# Editing a minibinder against a Bacillales acyl-CoA thioesterase

Target, acyl-CoA thioesterase from Bacillales: MECKSQMVVPFGDTDAAQIVYYPNYYRYMDQATHDMFKKSGLSLKALQNERQIIVPLVEATCKFKTSLQHEDIVTIHSTIERAEGKVFHIRHEFKKEGDVLVAIGQEVRAWVSIAQESPKAIEIPETIKRKMKGMDE

Starting binder: GDGERTFRFYDRDGRLLLEFTADPEERSIRFRFFRLPVVSIAAAFERLDERRYRFDIDFYDANGRLRAVLVGDNERARLELS

Predicted structure:
Amino acid sequence: MECKSQMVVPFGDTDAAQIVYYPNYYRYMDQATHDMFKKSGLSLKALQNERQIIVPLVEATCKFKTSLQHEDIVTIHSTIERAEGKVFHIRHEFKKEGDVLVAIGQEVRAWVSIAQESPKAIEIPETIKRKMKGMDE
Amino acid sequence: GDGERTFRFYDRDGRLLLEFTADPEERSIRFRFFRLPVVSIAAAFERLDERRYRFDIDFYDANGRLRAVLVGDNERARLELS
């Protein structure tokens, strides 16, 4: 499972030095994860509403290489690196014009059922795990 | 100089909720979520001058409800539960 998404940096995401400050990268990664699941046919909205599955964050990390500025065109390449047991790992690669590496982000998310009173992490279904790993036929 | 800095936030029972680590040498920031069911993040940032800043990071659950706000600056941070 992978996705490329593209955005233009809005003025509102930049600080007085006209660079994107770091907390916004976590918002970008979160949206990129939602987009990846939607494009793969496993919309997170549908998973919650139809199967009572949510994917909360366990960890979110970003390494910053080059800054982003207002009006930069950014491509975010998102891939699932690992899906084992109850958790899966997402890599996000941020690049701007000229194939310049901006940042590398990573998310760890759990597969959680809310079908009962207390949310519970459960095993990722084998069919979904294969789809996450790109092994689906 | 000063290396990695880690901030840990606990509930009333002393259980870990959230860990935030900044590493200047690796140019990285990491969040770890323990007993806080976060599905979505929103962020706001305000630079107060050349060296000082404030931030709010809003953590939302699957129902779109605000569960916590991490409020801080370049020296300290506080987690506010909803």

The structures and binding effects described here all came from prediction, and none was measured.

1. Carrying p.Arg47Pro, the binder was predicted to be unchanged in binding relative to the starting design, which remained the reference. Arg47, on the binder's fourth strand, had formed a salt bridge with target Asp15, whereas proline made no lasting contact. That ion pair apparently contributed little.

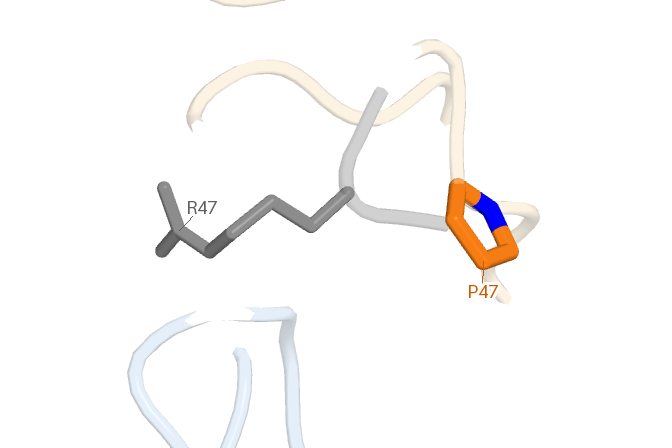
The p.Arg47Pro site with the old binder laid onto the new pose, old side chain gray and new one orange; target residues, blue in other close-ups, are too distant to appear. Here and below, any dashes link polar atoms that lie close in one sampled model; the description keeps to bonds found in a majority of the models.

2. Given p.Ser40Lys + p.Ala44Phe, the binder was expected to bind no differently from the reference. On the fourth strand, Ser40 had only grazed target Asp30 and His34, and the longer lysine packed against Asp30 without forming a salt bridge. Phe44 found no steady partner, and binder Arg47 lost its bridge to target Asp15. Neither edit was kept.

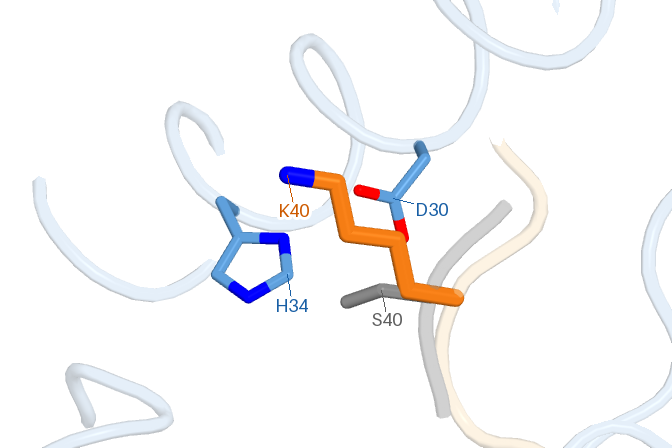
The p.Ser40Lys edit beside target Asp30 and His34.

3. The p.Ser40Ala + p.Ala44Leu + p.Ile57Asp candidate was set against the reference, and its computed binding was far inferior. No reliable pose emerged, and it was dropped. Binder Ile57, on the fifth strand, had rested on target Pro23, so a carboxylate at that nonpolar contact was a plausible cause, though the edit was never tried alone.

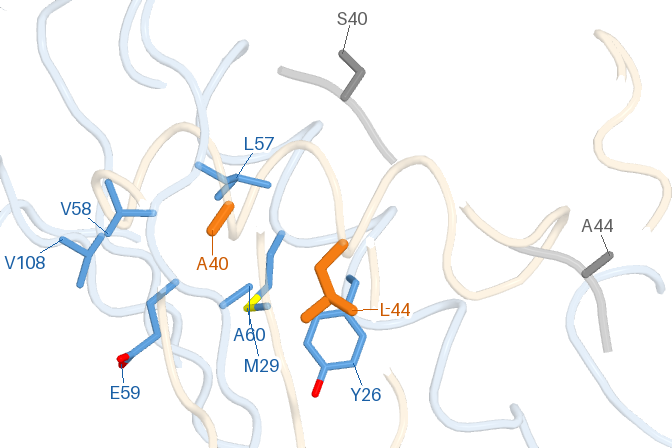
The p.Ser40Ala + p.Ala44Leu edits laid onto the earlier design's pose, with target residues including Tyr26, Met29 and Leu57 to Ala60.

4. In the p.Ala44Leu + p.Phe45Met candidate, predicted recognition of the target was intact but no better, so the reference stood. Binder Phe45 had lain against target Asp15 and Tyr21, with a backbone hydrogen bond to the latter. Methionine kept only the Tyr21 packing, and Leu44 made no persistent contact. The aromatic ring at binder position 45 seemed dispensable.

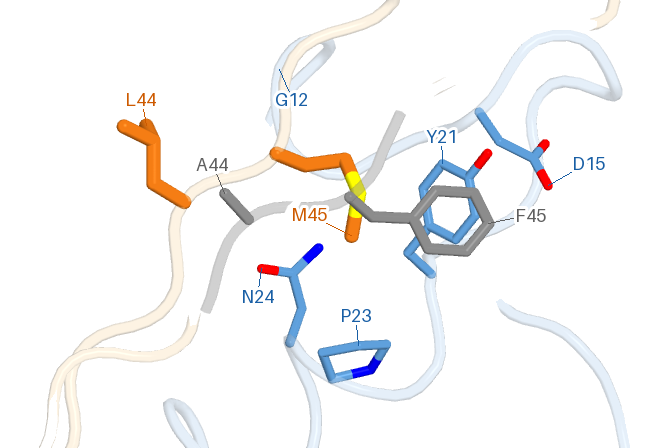
The p.Ala44Leu + p.Phe45Met edits near target Asp15, Tyr21, Pro23 and Asn24.

5. The binding prediction for p.Ser28Thr was no change, and the edit was not adopted. On the binder's third strand, serine and threonine both leaned on target Lys63. Threonine generally suits a strand, but neither that nor a new contact between binder Arg47 and target Ala16 brought an evident benefit.

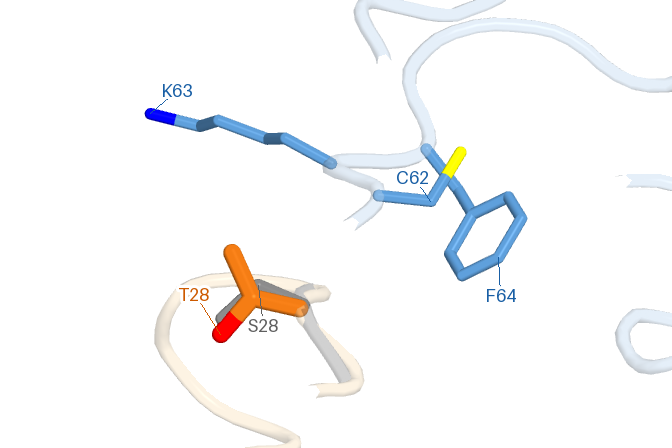
The p.Ser28Thr edit opposite target Cys62, Lys63 and Phe64.

6. In the model, p.Glu25Asp appeared to leave the binder no better or worse at binding, and the reference stayed. Neither acid engaged the target from this loop position. The bridge from binder Arg47 to target Asp15 disappeared again, without apparent cost.

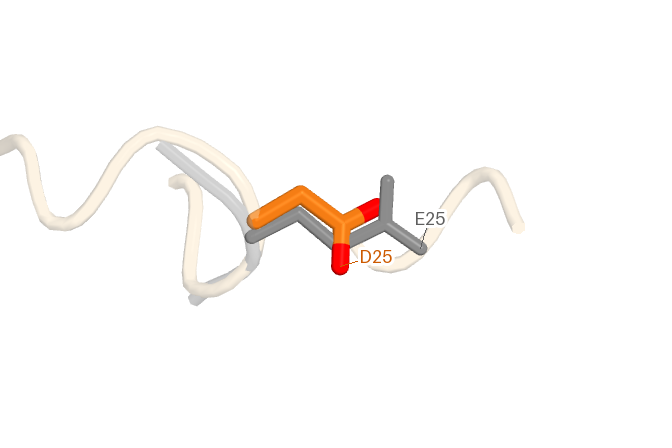
The p.Glu25Asp edit, with no target residue near enough to draw.

7. Carrying p.Phe33Arg, the binder was predicted to be severely impaired in binding relative to the reference. It could not be placed on the target with confidence and was discarded. Phe33, on the third strand, had covered target Leu57 and Val58 while its backbone paired with that of Val58. A charged, flexible side chain was probably a poor match for this hydrophobic patch.

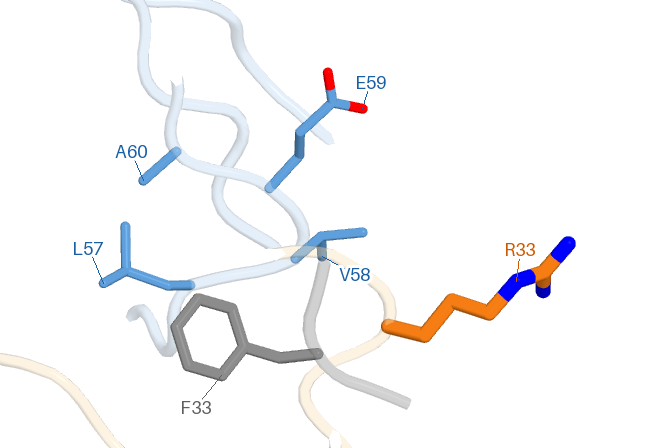
The p.Phe33Arg edit with target Leu57, Val58, Glu59 and Ala60.

8. Given p.Ile29Asp + p.Arg47Met + p.Ala62Leu, the binder was expected to bind worse than the reference, which was retained. On the third strand, Asp29 preserved the backbone hydrogen bonds to target Tyr26 and Cys62, but lost isoleucine's contact with target Tyr22 and put a charge against Tyr26 and Phe64. Binder Met47 touched target Ala16, while Leu62, in a binder loop, reached beyond target Ile54 to Gln48 and Ile114. Either the charge among aromatic rings or the added loop bulk could have been responsible.

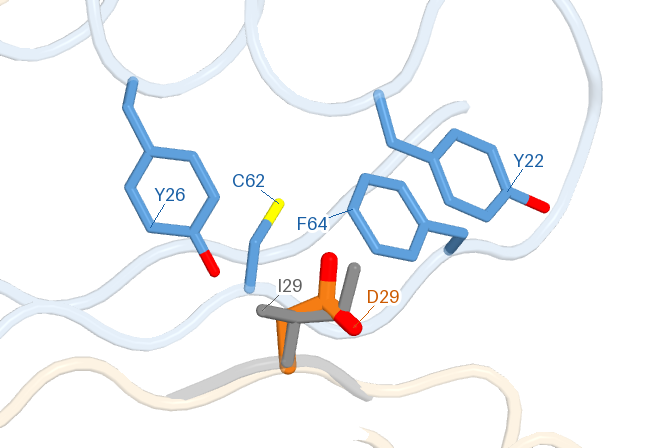
The p.Ile29Asp edit among target Tyr22, Tyr26, Cys62 and Phe64.

9. When p.Ile41Arg was compared with the reference, its modelled binding was indistinguishable, and it was not kept. This fourth-strand arginine preserved isoleucine's packing against target Tyr26 and Leu57, adding a hydrogen bond to the Tyr26 backbone and a salt bridge to target Glu107. It also came close to target Arg109, where repulsion may have cancelled those gains.

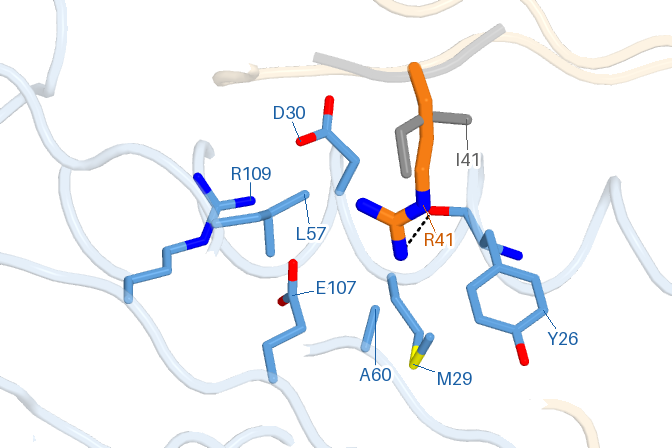
The p.Ile41Arg edit with target residues including Tyr26, Leu57, Glu107 and Arg109.

10. In the p.Val39Ser + p.Ser40Arg candidate, predicted recognition of the target was far better, and it became the reference. Binder Ser39 gave up valine's packing against target Pro56 but kept its backbone hydrogen bond to target Arg109. Where Ser40 had hardly reached the target, Arg40 lay against Asp30 and His34, formed a salt bridge with Asp30, and hydrogen-bonded to Gln31 and His34. Arginine's reach and multiple donors seemed well suited to this polar helical surface, although this candidate did not separate the two edits.

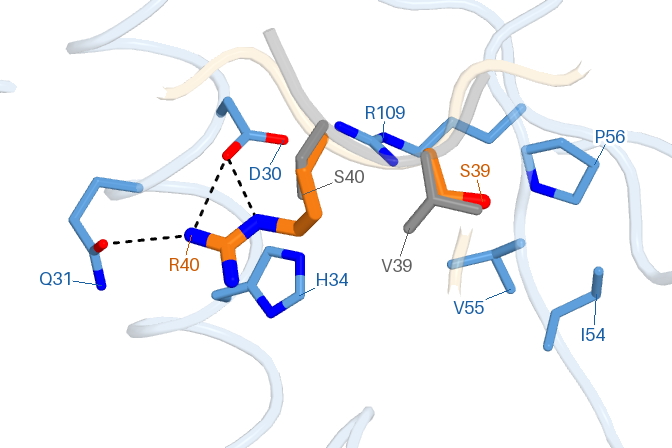
The p.Val39Ser + p.Ser40Arg edits with target Asp30, Gln31, His34, Pro56 and Arg109.

11. The binding prediction for p.Ala62Arg was a large loss against the new reference, and the edit was rejected. The binder's loop alanine had touched only target Ile54, whereas arginine also met Gln48 and Ile114. Elsewhere, binder Arg27 lost a hydrogen bond to the target Phe64 backbone, Phe33 left target Glu59, and Arg40 lost its salt bridge. Bulk in this loop may have shifted the whole binder, which would also fit the earlier candidate containing Leu62.

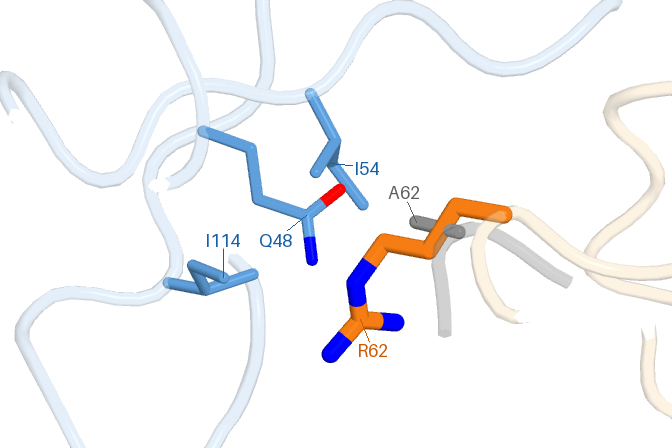
The p.Ala62Arg edit beside target Gln48, Ile54 and Ile114.

12. In the model, p.Arg30Met appeared to make binding neither better nor worse, leaving the reference in place. Methionine lay across target Glu59 and Thr61 as the third-strand arginine had, suggesting that the charge was unnecessary. Binder Arg27 gained contacts with target Lys65, while binder Arg32 lost its packing against Glu59.

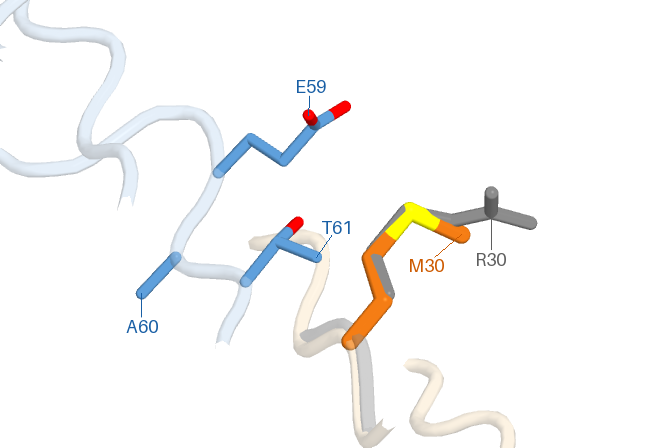
The p.Arg30Met edit over target Glu59, Ala60 and Thr61.

13. Carrying p.Arg30Lys + p.Phe45Met, the binder was unchanged in computed binding, and the reference held. Lys30 was another long side chain able to cover target Glu59 and Thr61. Met45 lost the backbone hydrogen bond to target Tyr21 and had no stable contact left, again suggesting that this edge of the interface mattered little.

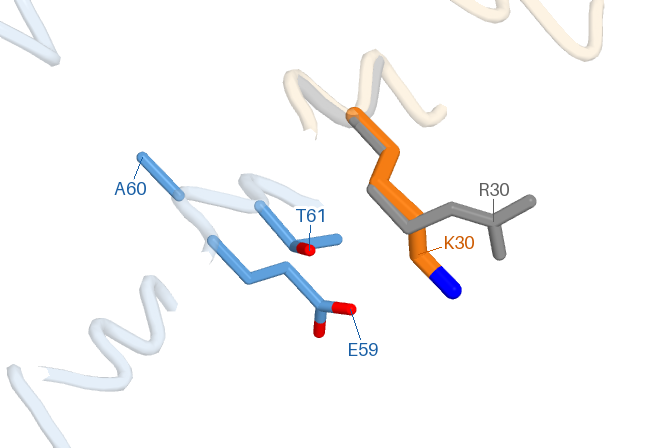
The p.Arg30Lys edit alongside target Glu59, Ala60 and Thr61.

14. Given p.Phe33Tyr, the binder was expected to bind worse than the reference, so phenylalanine stayed. Tyrosine kept the packing against target Leu57, Val58 and Glu59 and the backbone pairing with Val58, though binder Ile41 lost contact with target Tyr26. The local contacts did not explain the decline; perhaps the hydroxyl was awkward to accommodate on a largely nonpolar patch.

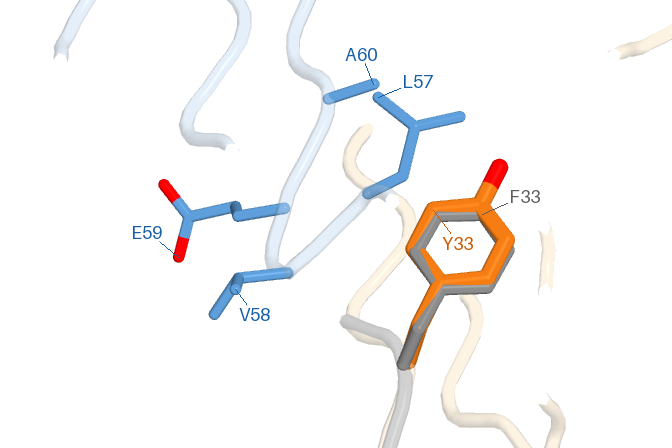
The p.Phe33Tyr edit next to target Leu57 through Ala60.

15. Set against the reference, p.Arg40Gly was far inferior in predicted binding and was dropped. Glycine merely brushed target Asp30, forfeiting the packing, the salt bridge and the hydrogen bonds to target Gln31 and His34. Binder Arg27 and Phe33 also lost contacts. This isolated edit supported Arg40 as a major source of the earlier gain, although glycine may also have loosened the strand.

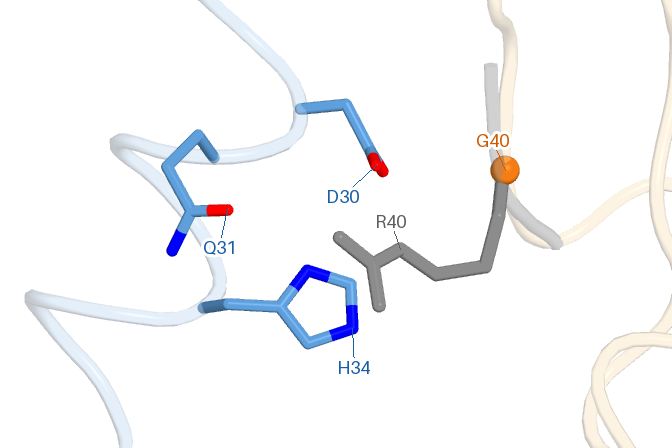
The p.Arg40Gly edit facing target Asp30, Gln31 and His34.

16. In the p.Ile29Gln candidate, modelled recognition of the target was better, making it the new reference. Glutamine retained the packing against target Tyr22 and Phe64 and the backbone pairing with Cys62. It hydrogen-bonded to target Tyr26 through its side chain, where isoleucine had offered packing and a backbone hydrogen bond. A neutral amide could plausibly satisfy the tyrosine hydroxyl without the cost of burying a charge, as aspartate may have incurred.

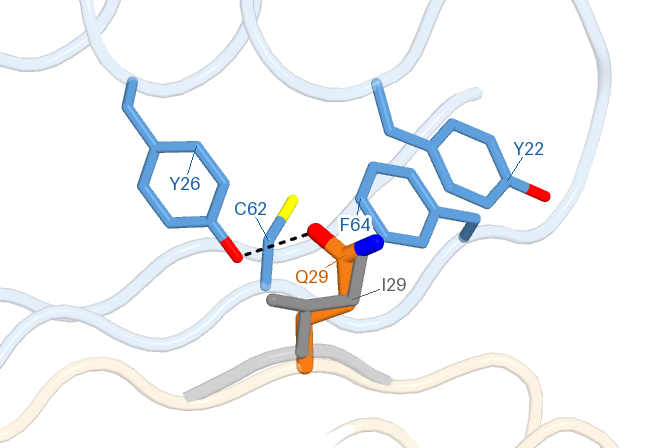
The p.Ile29Gln edit amid target Tyr22, Tyr26, Cys62 and Phe64.

17. The binding prediction for p.Arg32Phe + p.Arg40Glu + p.Ile41Phe was a large loss, with no dependable pose, and the reference stood. Binder Arg32 and Arg40 had formed salt bridges with target Glu59 and Asp30, respectively, and Ile41 had nestled against target Tyr26, Arg27 and Leu57. Removing both cations, placing an acid near Asp30 and crowding the isoleucine site could each have contributed.

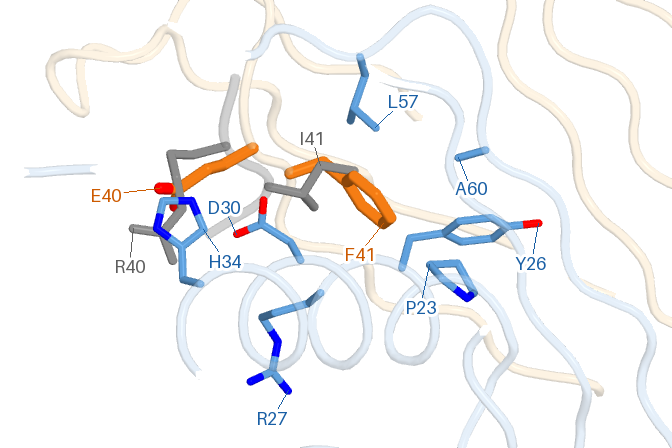
The p.Arg40Glu + p.Ile41Phe edits laid onto the earlier design's pose, with target Tyr26, Arg27, Asp30, His34 and Leu57.

18. In the model, p.Pro24Leu + p.Ser28Thr + p.Arg67Val appeared to leave the binder better at binding than the reference, and all three edits were kept. Leu24, in a loop, only skimmed target Tyr22; Thr28 rested on target Lys63 as serine had; and Val67, on the sixth strand, made no steady contact. Binder Phe45 gained packing against Tyr22, but Phe33 left target Glu59, and Arg40 lost its salt bridge to target Asp30 and its hydrogen bond to Gln31. These contacts did not clearly explain the gain, and no single edit could be credited.

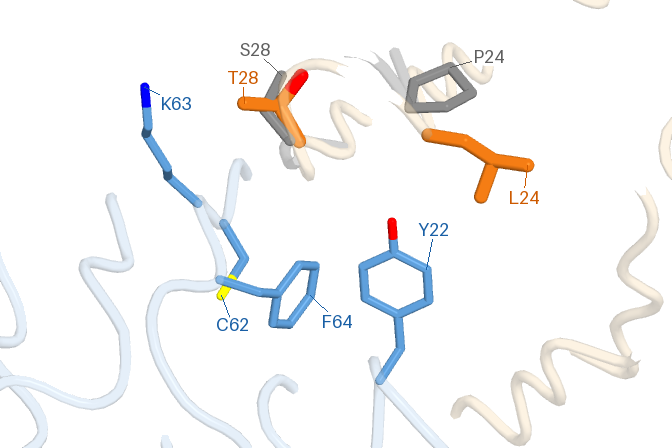
The p.Pro24Leu + p.Ser28Thr edits with target Tyr22, Cys62, Lys63 and Phe64.

That last candidate was the best overall and was predicted to bind far better than the start, with a confidently modelled interface. It carried p.Pro24Leu + p.Ser28Thr + p.Ile29Gln + p.Val39Ser + p.Ser40Arg + p.Arg67Val.

Final binder: GDGERTFRFYDRDGRLLLEFTADLEERTQRFRFFRLPVSRIAAAFERLDERRYRFDIDFYDANGRLVAVLVGDNERARLELS

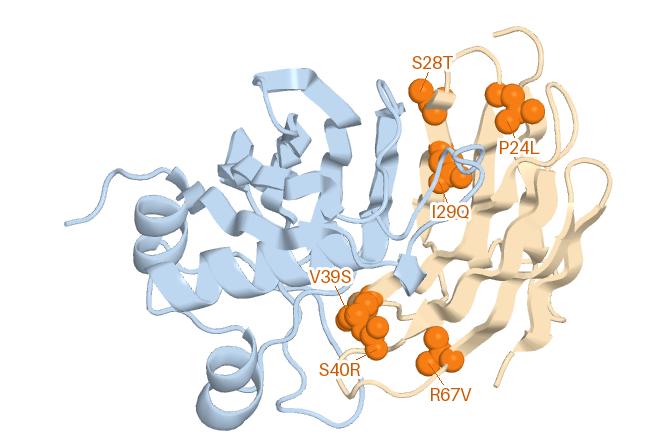
The final complex, with the target pale blue, the binder pale orange and side chains that differ from the start as orange spheres.

Taken together, the predictions favored a binder whose third strand paired with the target's strand, the backbones of binder positions 27, 29, 31 and 33 bonding to target Phe64, Cys62, Ala60 and Val58. Along that strand, they preferred neutral glutamine at 29, beside target Tyr26, and phenylalanine at 33, over target Leu57 and Val58. Binder Phe31 packed against Tyr26 and Arg32 paired with target Glu59, though neither was tested alone. On the fourth strand, they favored arginine at 40, against target Asp30, even though its salt bridge did not persist. Binder position 41 accepted either isoleucine or arginine against target Tyr26 and Leu57, position 30 took each long side chain tried, and positions 25, 44, 45 and 47 seemed permissive.

The predictions disfavored arginine or tyrosine at binder position 33, glycine at 40, and arginine in place of the small alanine at 62. Acids at 29, 40 or 57, phenylalanine at 32 or 41, and leucine at 62 were also suspect, but only on the evidence of combined edits. Extra contacts alone were a poor guide to predicted binding, since a larger side chain could gain them locally while the binder lost others across the interface.